The target is CVV02_09710, a UPF0122 protein from Bacillota. Its binding site is a mostly helical surface where hydrophobic side chains sit among polar and charged ones.

Target sequence: MNEIVEKTLLYDFYGELLTDNQKKIYGYYHLDDLSLGEISEQMNISRQGVFDALKRCDHQLRHFEEMLQLVKKFAHNTSRVQEIAKLVGAIKGKLSSTDESLLEEVNRIEYITKSLLKDL

The starting design is a 63-residue minibinder: PTLEQFMEGLPDAVITDEDRAEMRRLFDEMQRLQPSASGAAYARQLRNFRRLIELIRRGYRRA

The predicted pose of the binder on its target:
């Protein structure tokens, strides 16, 4: 999983467990791409204070994930649906024009699978 | 993992005995669900988690 995607999922699932100040600092850095200096000015704390807060937020969010594994469960479900989509595409590529009834059912499965991925 | 271990990672909160009991029930139920749980089981886990967050944030407001 991409590190940027992982940080976003950790925040989406567990961010409400952080204090309001922690949420702001974490969001500024990882979602809004502010520098430590910019956050330091915005929050009126030292650059070292910003760095220490980010480090603590990372530890807290990972602690929550270690206990509840909500990000892992989300990724597992997403991976399974992606595998189904891949298999449907492969089956569809093997069908001939004379397999119209089977192709119709495969198209229905493909539609449902893509809808599931969109909703994840 | 136990609710108490989970709460060690939380900011300071004032949790009533009643809310703590419900939080323990929710946490224990969430721990029993497997990563490969059905869609319905996954939805239930998310609902339980949202309720757990609500109780914890109530504790922050009391602190």
């Amino acid at each position: 999983m991409n590190e940027i995607v992982e940080k976003t999922l950790l925040y989406d699932f567990y961010g409400e467990l952080l204090t309001d100040n922690q949420k702001k600092i974490y969001g500024y850095y990882h979602l809004d791409d502010l520098s430590l200096g910019e956050i330091s000015e915005q929050m009126n704390i030292s650059r070292q204070g910003v760095f220490d807060a980010l480090k603590r937020c990372d530890h807290q969010l990972r602690h929550f994930e270690e206990m509840l594994q909500l990000v892992k469960k989300f990724a597992h479900n997403t991976s399974r649906v992606q595998e189904i989509a891949k298999l449907v595409g492969a089956i569809k590529g093997k069908l001939s024009s004379t397999d119209e009834s089977l192709l119709e059912e495969v198209n229905r499965i493909e539609y449902i699978t893509k809808s599931l991925l969109k909703d994840l | 993992p136990t609710l108490e271990q989970f709460m060690e990672g939380l900011p300071d909160a004032v949790i009533t005995d009643e809310d703590r009991a419900e939080m323990r029930r929710l946490f224990d139920e969430m721990q029993r669900l497997q990563p490969s749980a059905s869609g319905a089981a996954y939805a239930r886990q998310l609902r339980n988690f949202r309720r757990l967050i609500e109780l914890i944030r109530r504790g922050y407001r009391r602190a």

All structures and binding effects here are computed, not measured.

At the start, binder Phe6 on helix 1 rests against target Phe64, Met67 and Leu68. Helix 2 also meets target Leu68, while helix 3 runs past target Leu70, Leu17 and Glu16. This design is the first running best, and each variant is built on and compared with the running best.

Should I prioritize Phe49Lys when choosing which binders to make? No, predicted binding falls sharply. Binder Phe49, on helix 3, nestles among target Phe13, Tyr14, Leu17, Leu68 and Leu70. With lysine, no reliable bound arrangement emerges, probably because burying a charge among these hydrophobic residues is costly.

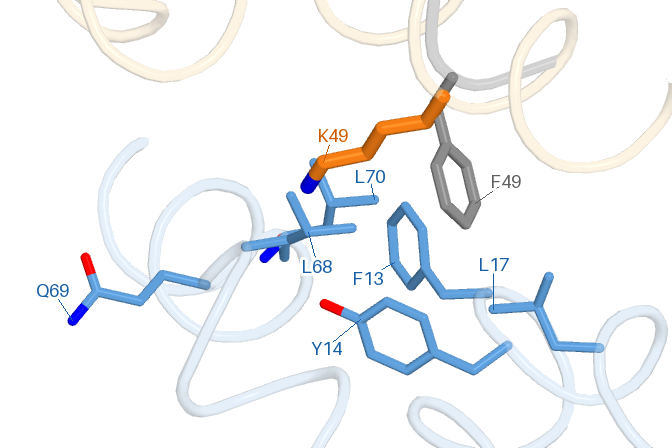
Phe49Lys laid onto the earlier pose, with the old side chain gray, the new one orange, and target residues including Phe13, Leu17 and Leu70 blue. Dashes in these pictures mark polar contacts in a single prediction; the description keeps to bonds found in a majority of the models.

After Phe49Gln, does the binder hold the target more or less avidly? Less avidly, the prediction suggests. Glutamine is uncharged, but the binder again cannot be placed with confidence. Its long polar side chain seems a poor substitute for the ring.

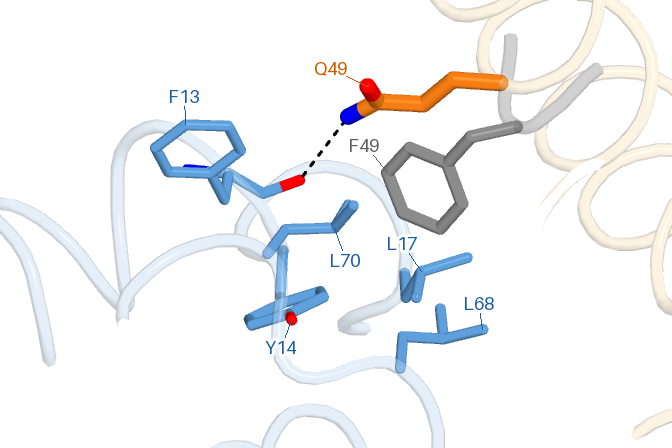
Phe49Gln among target Phe13, Tyr14, Leu17, Leu68 and Leu70.

Could you tell me whether Gln5Met loses or gains affinity relative to the running best? Neither, as modelled. On helix 1, a backbone hydrogen bond to target His63 gives way to packing against target Met67, while binder Gln45 and Arg57 lose some contacts. These changes may cancel, and Gln5 stays.

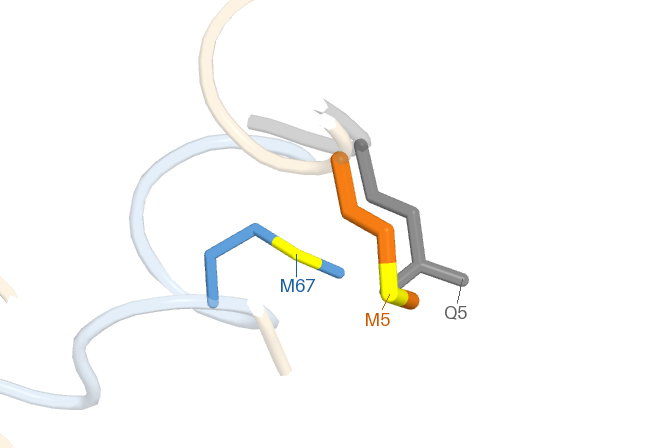
Gln5Met beside target Met67.

What would you expect if Ile56Leu were applied to the binder? Expect weaker binding. Ile56, on helix 3, leans on target Leu17, and the leucine variant has no dependable placement. The two side chains are equal in size, so the position of the branch may be what matters.

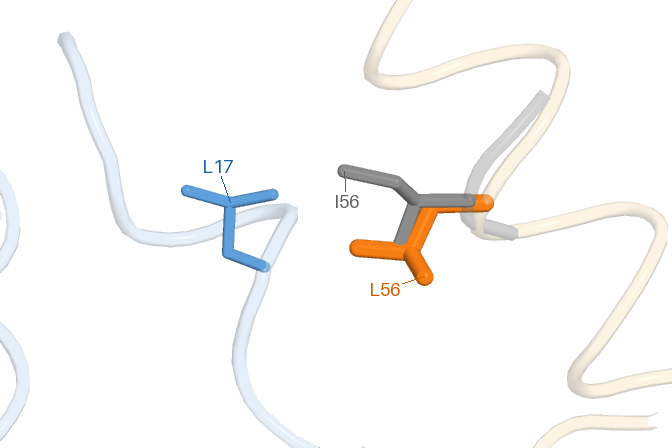
Ile56Leu beside target Leu17.

In short, what is the expected effect of Phe6Trp with Pro11Asn? They are expected to diminish binding greatly. Binder Phe6 fits against target Phe64, Met67 and Leu68, and Pro11, in the following loop, touches target Thr19. With both changed, the complex becomes uncertain. Tryptophan may be too bulky or asparagine may loosen the loop, but the pair cannot separate these causes.

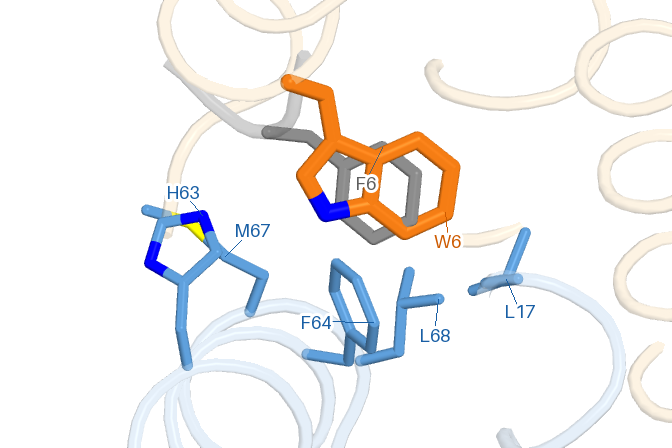
Phe6Trp laid onto the earlier pose, near target Phe64, Met67 and Leu68.

Is Pro1Ala with Phe6Tyr worth prioritizing? No, computed binding drops steeply. Pro1, at the binder's tip, shares target Met67 with Phe6, and the variant finds no convincing way to sit. Tyrosine's hydroxyl could be unwelcome in these nonpolar surroundings, though losing the proline may contribute too.

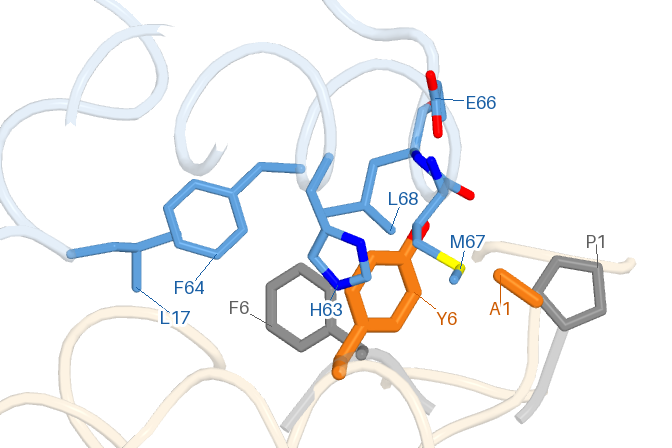
Phe6Tyr and Pro1Ala laid onto the earlier pose, near target His63, Phe64, Met67 and Leu68.

After Gln34Met, does the binder bind more or less avidly? Far more avidly, by prediction, and this variant becomes the running best. Gln34, on helix 2, makes no lasting contact, whereas methionine lies against target Leu68 and Gln69 and forms a backbone hydrogen bond to target Lys73. Binder Leu33 and Ser36 also gain backbone bonds to that lysine, and Phe6 reaches target Leu17, although helix 3 gives up a few contacts. A flexible hydrophobic side chain plausibly extends the packing around Leu68 and anchors the end of helix 2.

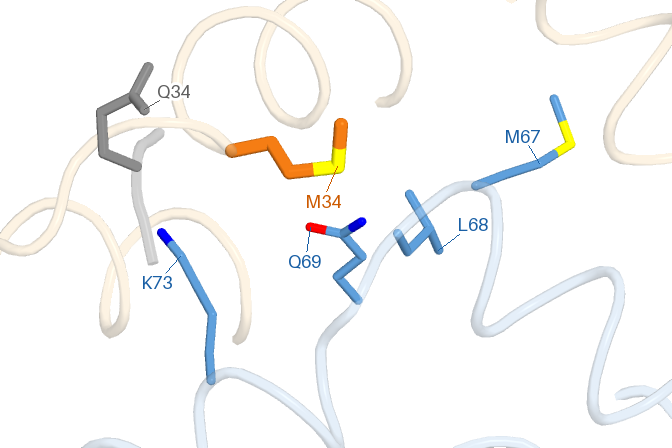
Gln34Met with target Met67, Leu68, Gln69 and Lys73.

Would you tell me whether Arg57Val gains or loses affinity? Predicted affinity is about the same, so Arg57 stays. This helix 3 arginine meets target Glu16 through packing, a salt bridge and a hydrogen bond to its backbone, while valine only grazes it. Those polar contacts may be worth little because water competes for them.

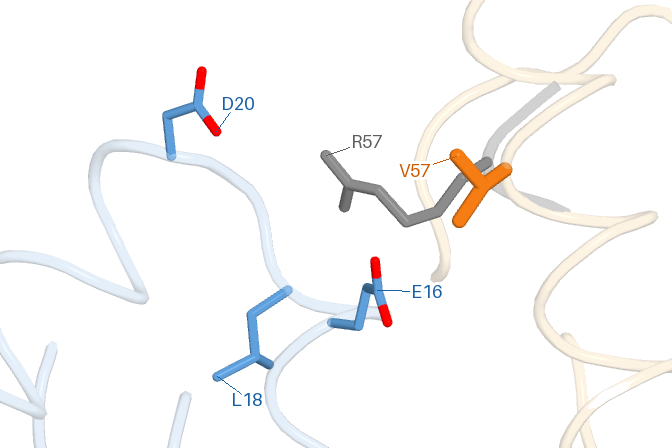
Arg57Val near target Glu16, Leu18 and Asp20.

What would you expect from Met34Gln together with Phe49Leu? Expect much weaker binding. Binder position 34 loses its hold on target Leu68, Gln69 and Lys73, and Leu49 reaches only target Phe13 and Leu70. Undoing the methionine could explain much of the drop, so leucine's own effect remains unclear.

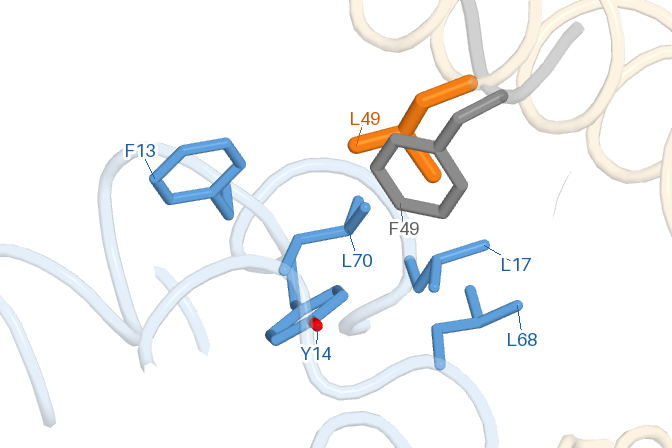
Phe49Leu among target Phe13, Tyr14, Leu17, Leu68 and Leu70.

For my report, what is the expected effect of Phe6Trp and Pro11Asn now that Met34 is present? They are again expected to diminish binding greatly. Binder Phe6 now also touches target Leu17, and Pro11 still meets target Thr19, but replacing both leaves no trustworthy complex. The added grip from helix 2 apparently cannot compensate.

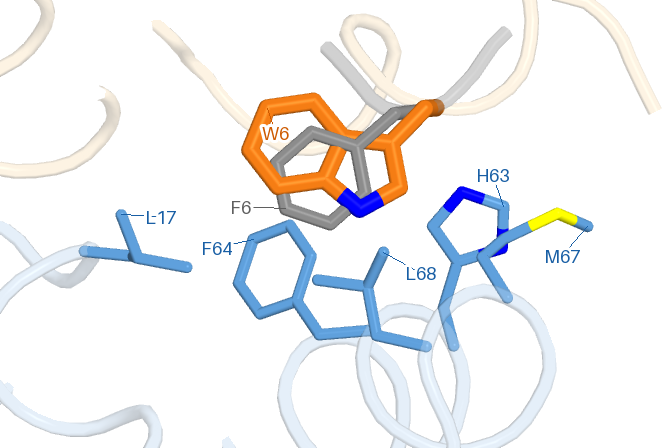
Phe6Trp with target Leu17, His63, Phe64, Met67 and Leu68.

Should I prioritize Pro11Leu on its own? No, modelled binding falls a long way. Proline touches target Thr19, and with leucine the binder's position is unresolved. Since leucine is also nonpolar, proline's likely contribution is the shape its ring imposes on the loop. This also cautions against blaming tryptophan alone for the paired variants.

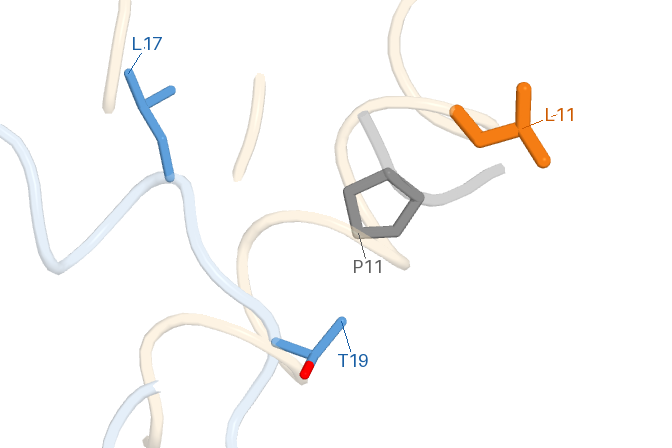
Pro11Leu laid onto the earlier pose, near target Leu17 and Thr19.

With Ala37Asp and Phe49Asn, is the target bound more or less avidly? More avidly, as computed, and both mutations join the running best. In the loop after helix 2, Ala37 has no stable contact, but aspartate hydrogen-bonds to target His76. Asn49 gives up most of the ring's packing, keeps target Leu70 and hydrogen-bonds to the backbone of target Phe13. Binder Met30 also reaches Leu70, while Phe6 leaves target Leu17. Asparagine's short amide may find a backbone partner that lysine and glutamine fit poorly, but neither mutation is tested alone, so neither can take the credit.

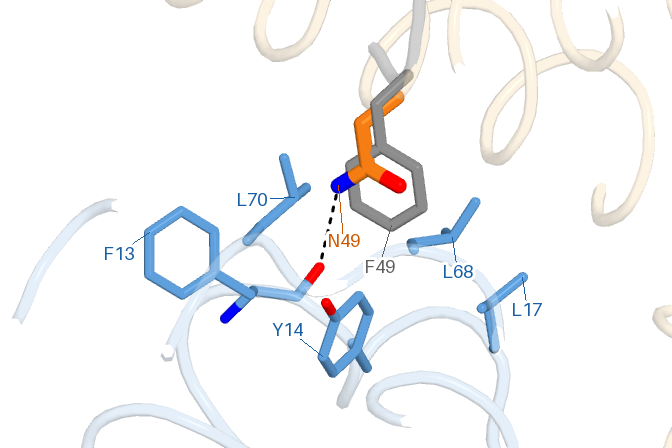
Phe49Asn among target Phe13, Tyr14, Leu17, Leu68 and Leu70.

I'd be grateful to know whether Ile56Thr loses or gains affinity: which is it? It gains predicted affinity and becomes the running best. Threonine still rests on target Leu17. Binder Tyr60 gains contact with target Leu18 and Thr19, and Asp37 with target Arg80, while Pro11 leaves Thr19 and Arg57 packs less against target Glu16. Threonine and isoleucine both branch at the beta carbon, unlike leucine, so this spot may prefer that shape, with the smaller threonine letting neighbours settle closer.

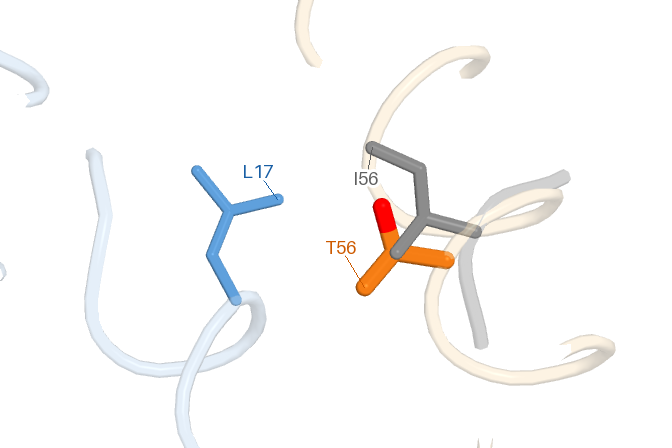
Ile56Thr beside target Leu17.

What would you expect if Leu33Phe were applied? Expect far weaker binding. Leu33, on helix 2, only brushes target Lys73. Phenylalanine presses against it, but binder Met34 loses its contacts with target Leu68, Gln69 and Lys73. The ring seems to gain its contact by dislodging a more valuable neighbour.

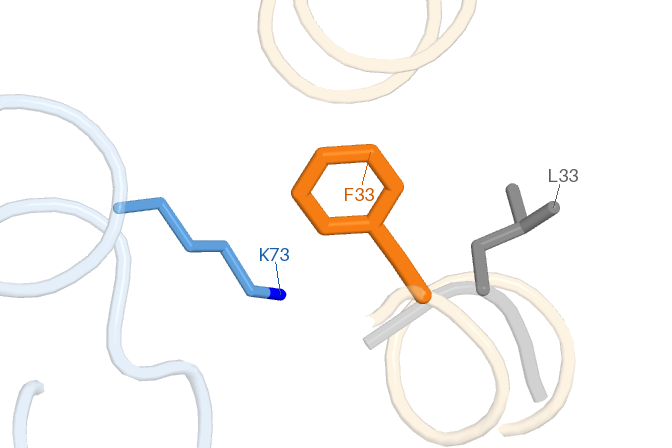
Leu33Phe beside target Lys73.

Briefly, what is the expected effect of Phe6Asp? It is expected to diminish binding severely. The binder's ring lies among target Leu17, Phe64, Met67 and Leu68, and aspartate leaves no credible bound arrangement. A short, charged side chain presumably cannot fill this hydrophobic space and is costly to strip of water.

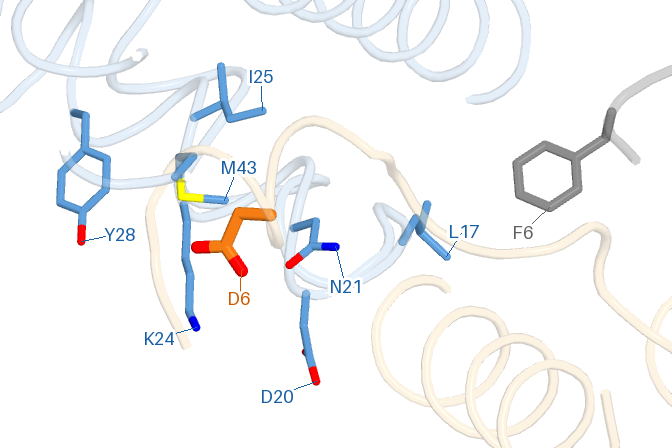
Phe6Asp laid onto the earlier pose, with target residues including Leu17, Asp20, Lys24 and Tyr28.

Does Leu10Met deserve priority? Not particularly; predicted binding is essentially unchanged, and Leu10 stays. Either side chain reaches from the binder's first loop to target Phe64, suggesting that both supply enough nonpolar surface.

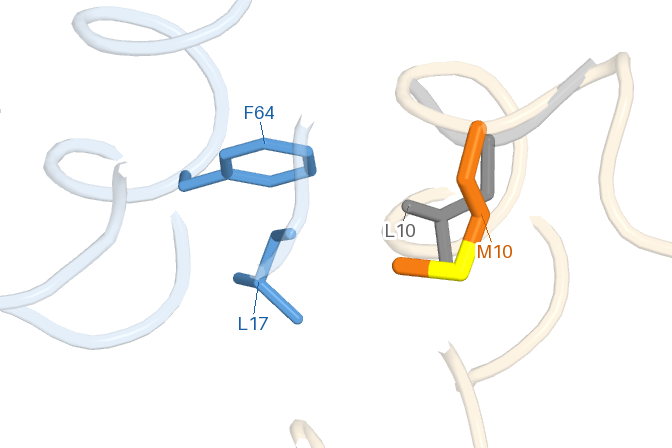
Leu10Met near target Leu17 and Phe64.

After Arg57Gln, does the binder bind more or less avidly? Apparently neither; computed binding is about level, and Arg57 stays. Glutamine scarcely reaches target Glu16, giving up the hydrogen bond to its backbone and the salt bridges to target Glu16 and Asp20. It also removes a positive charge near target Lys23, and binder Leu10 gains contact with target Leu17. As with valine, the arginine's net contribution looks small.

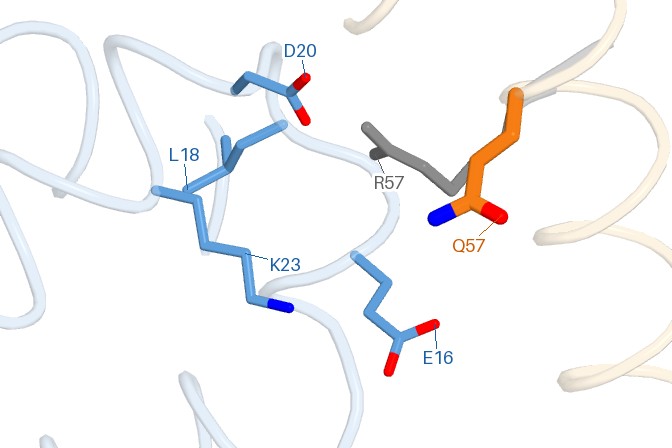
Arg57Gln near target Glu16, Leu18, Asp20 and Lys23.

The best design overall carries Gln34Met, Ala37Asp, Phe49Asn and Ile56Thr. It is predicted to bind far better than the start, with a confidently modelled interface.

Its sequence is: PTLEQFMEGLPDAVITDEDRAEMRRLFDEMQRLMPSDSGAAYARQLRNNRRLIELTRRGYRRA

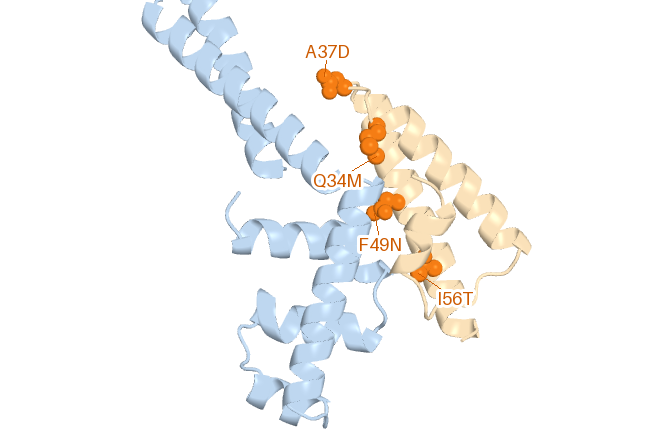
The whole final complex, with the target pale blue, the binder pale orange and the side chains that differ from the start as orange spheres.

The predictions favor a binder that covers the target's hydrophobic Leu17, Phe64, Met67, Leu68 and Leu70 with well-fitted side chains. On the binder, that means phenylalanine at 6 and methionine at 34, supported by proline at 11, leucine or methionine at 10, and a beta-branched residue at 56, preferably threonine. Asp37 and Asn49 are favored as a pair, hydrogen-bonding to target His76 and the backbone of target Phe13. Binder position 57 tolerates valine or glutamine, so its salt bridges appear optional.

The predictions disfavor aspartate at binder position 6, lysine or glutamine at 49, leucine at 11 or 56, and a phenylalanine at 33 that displaces Met34. Larger rings at 6 are also suspect, though they appear only alongside other mutations.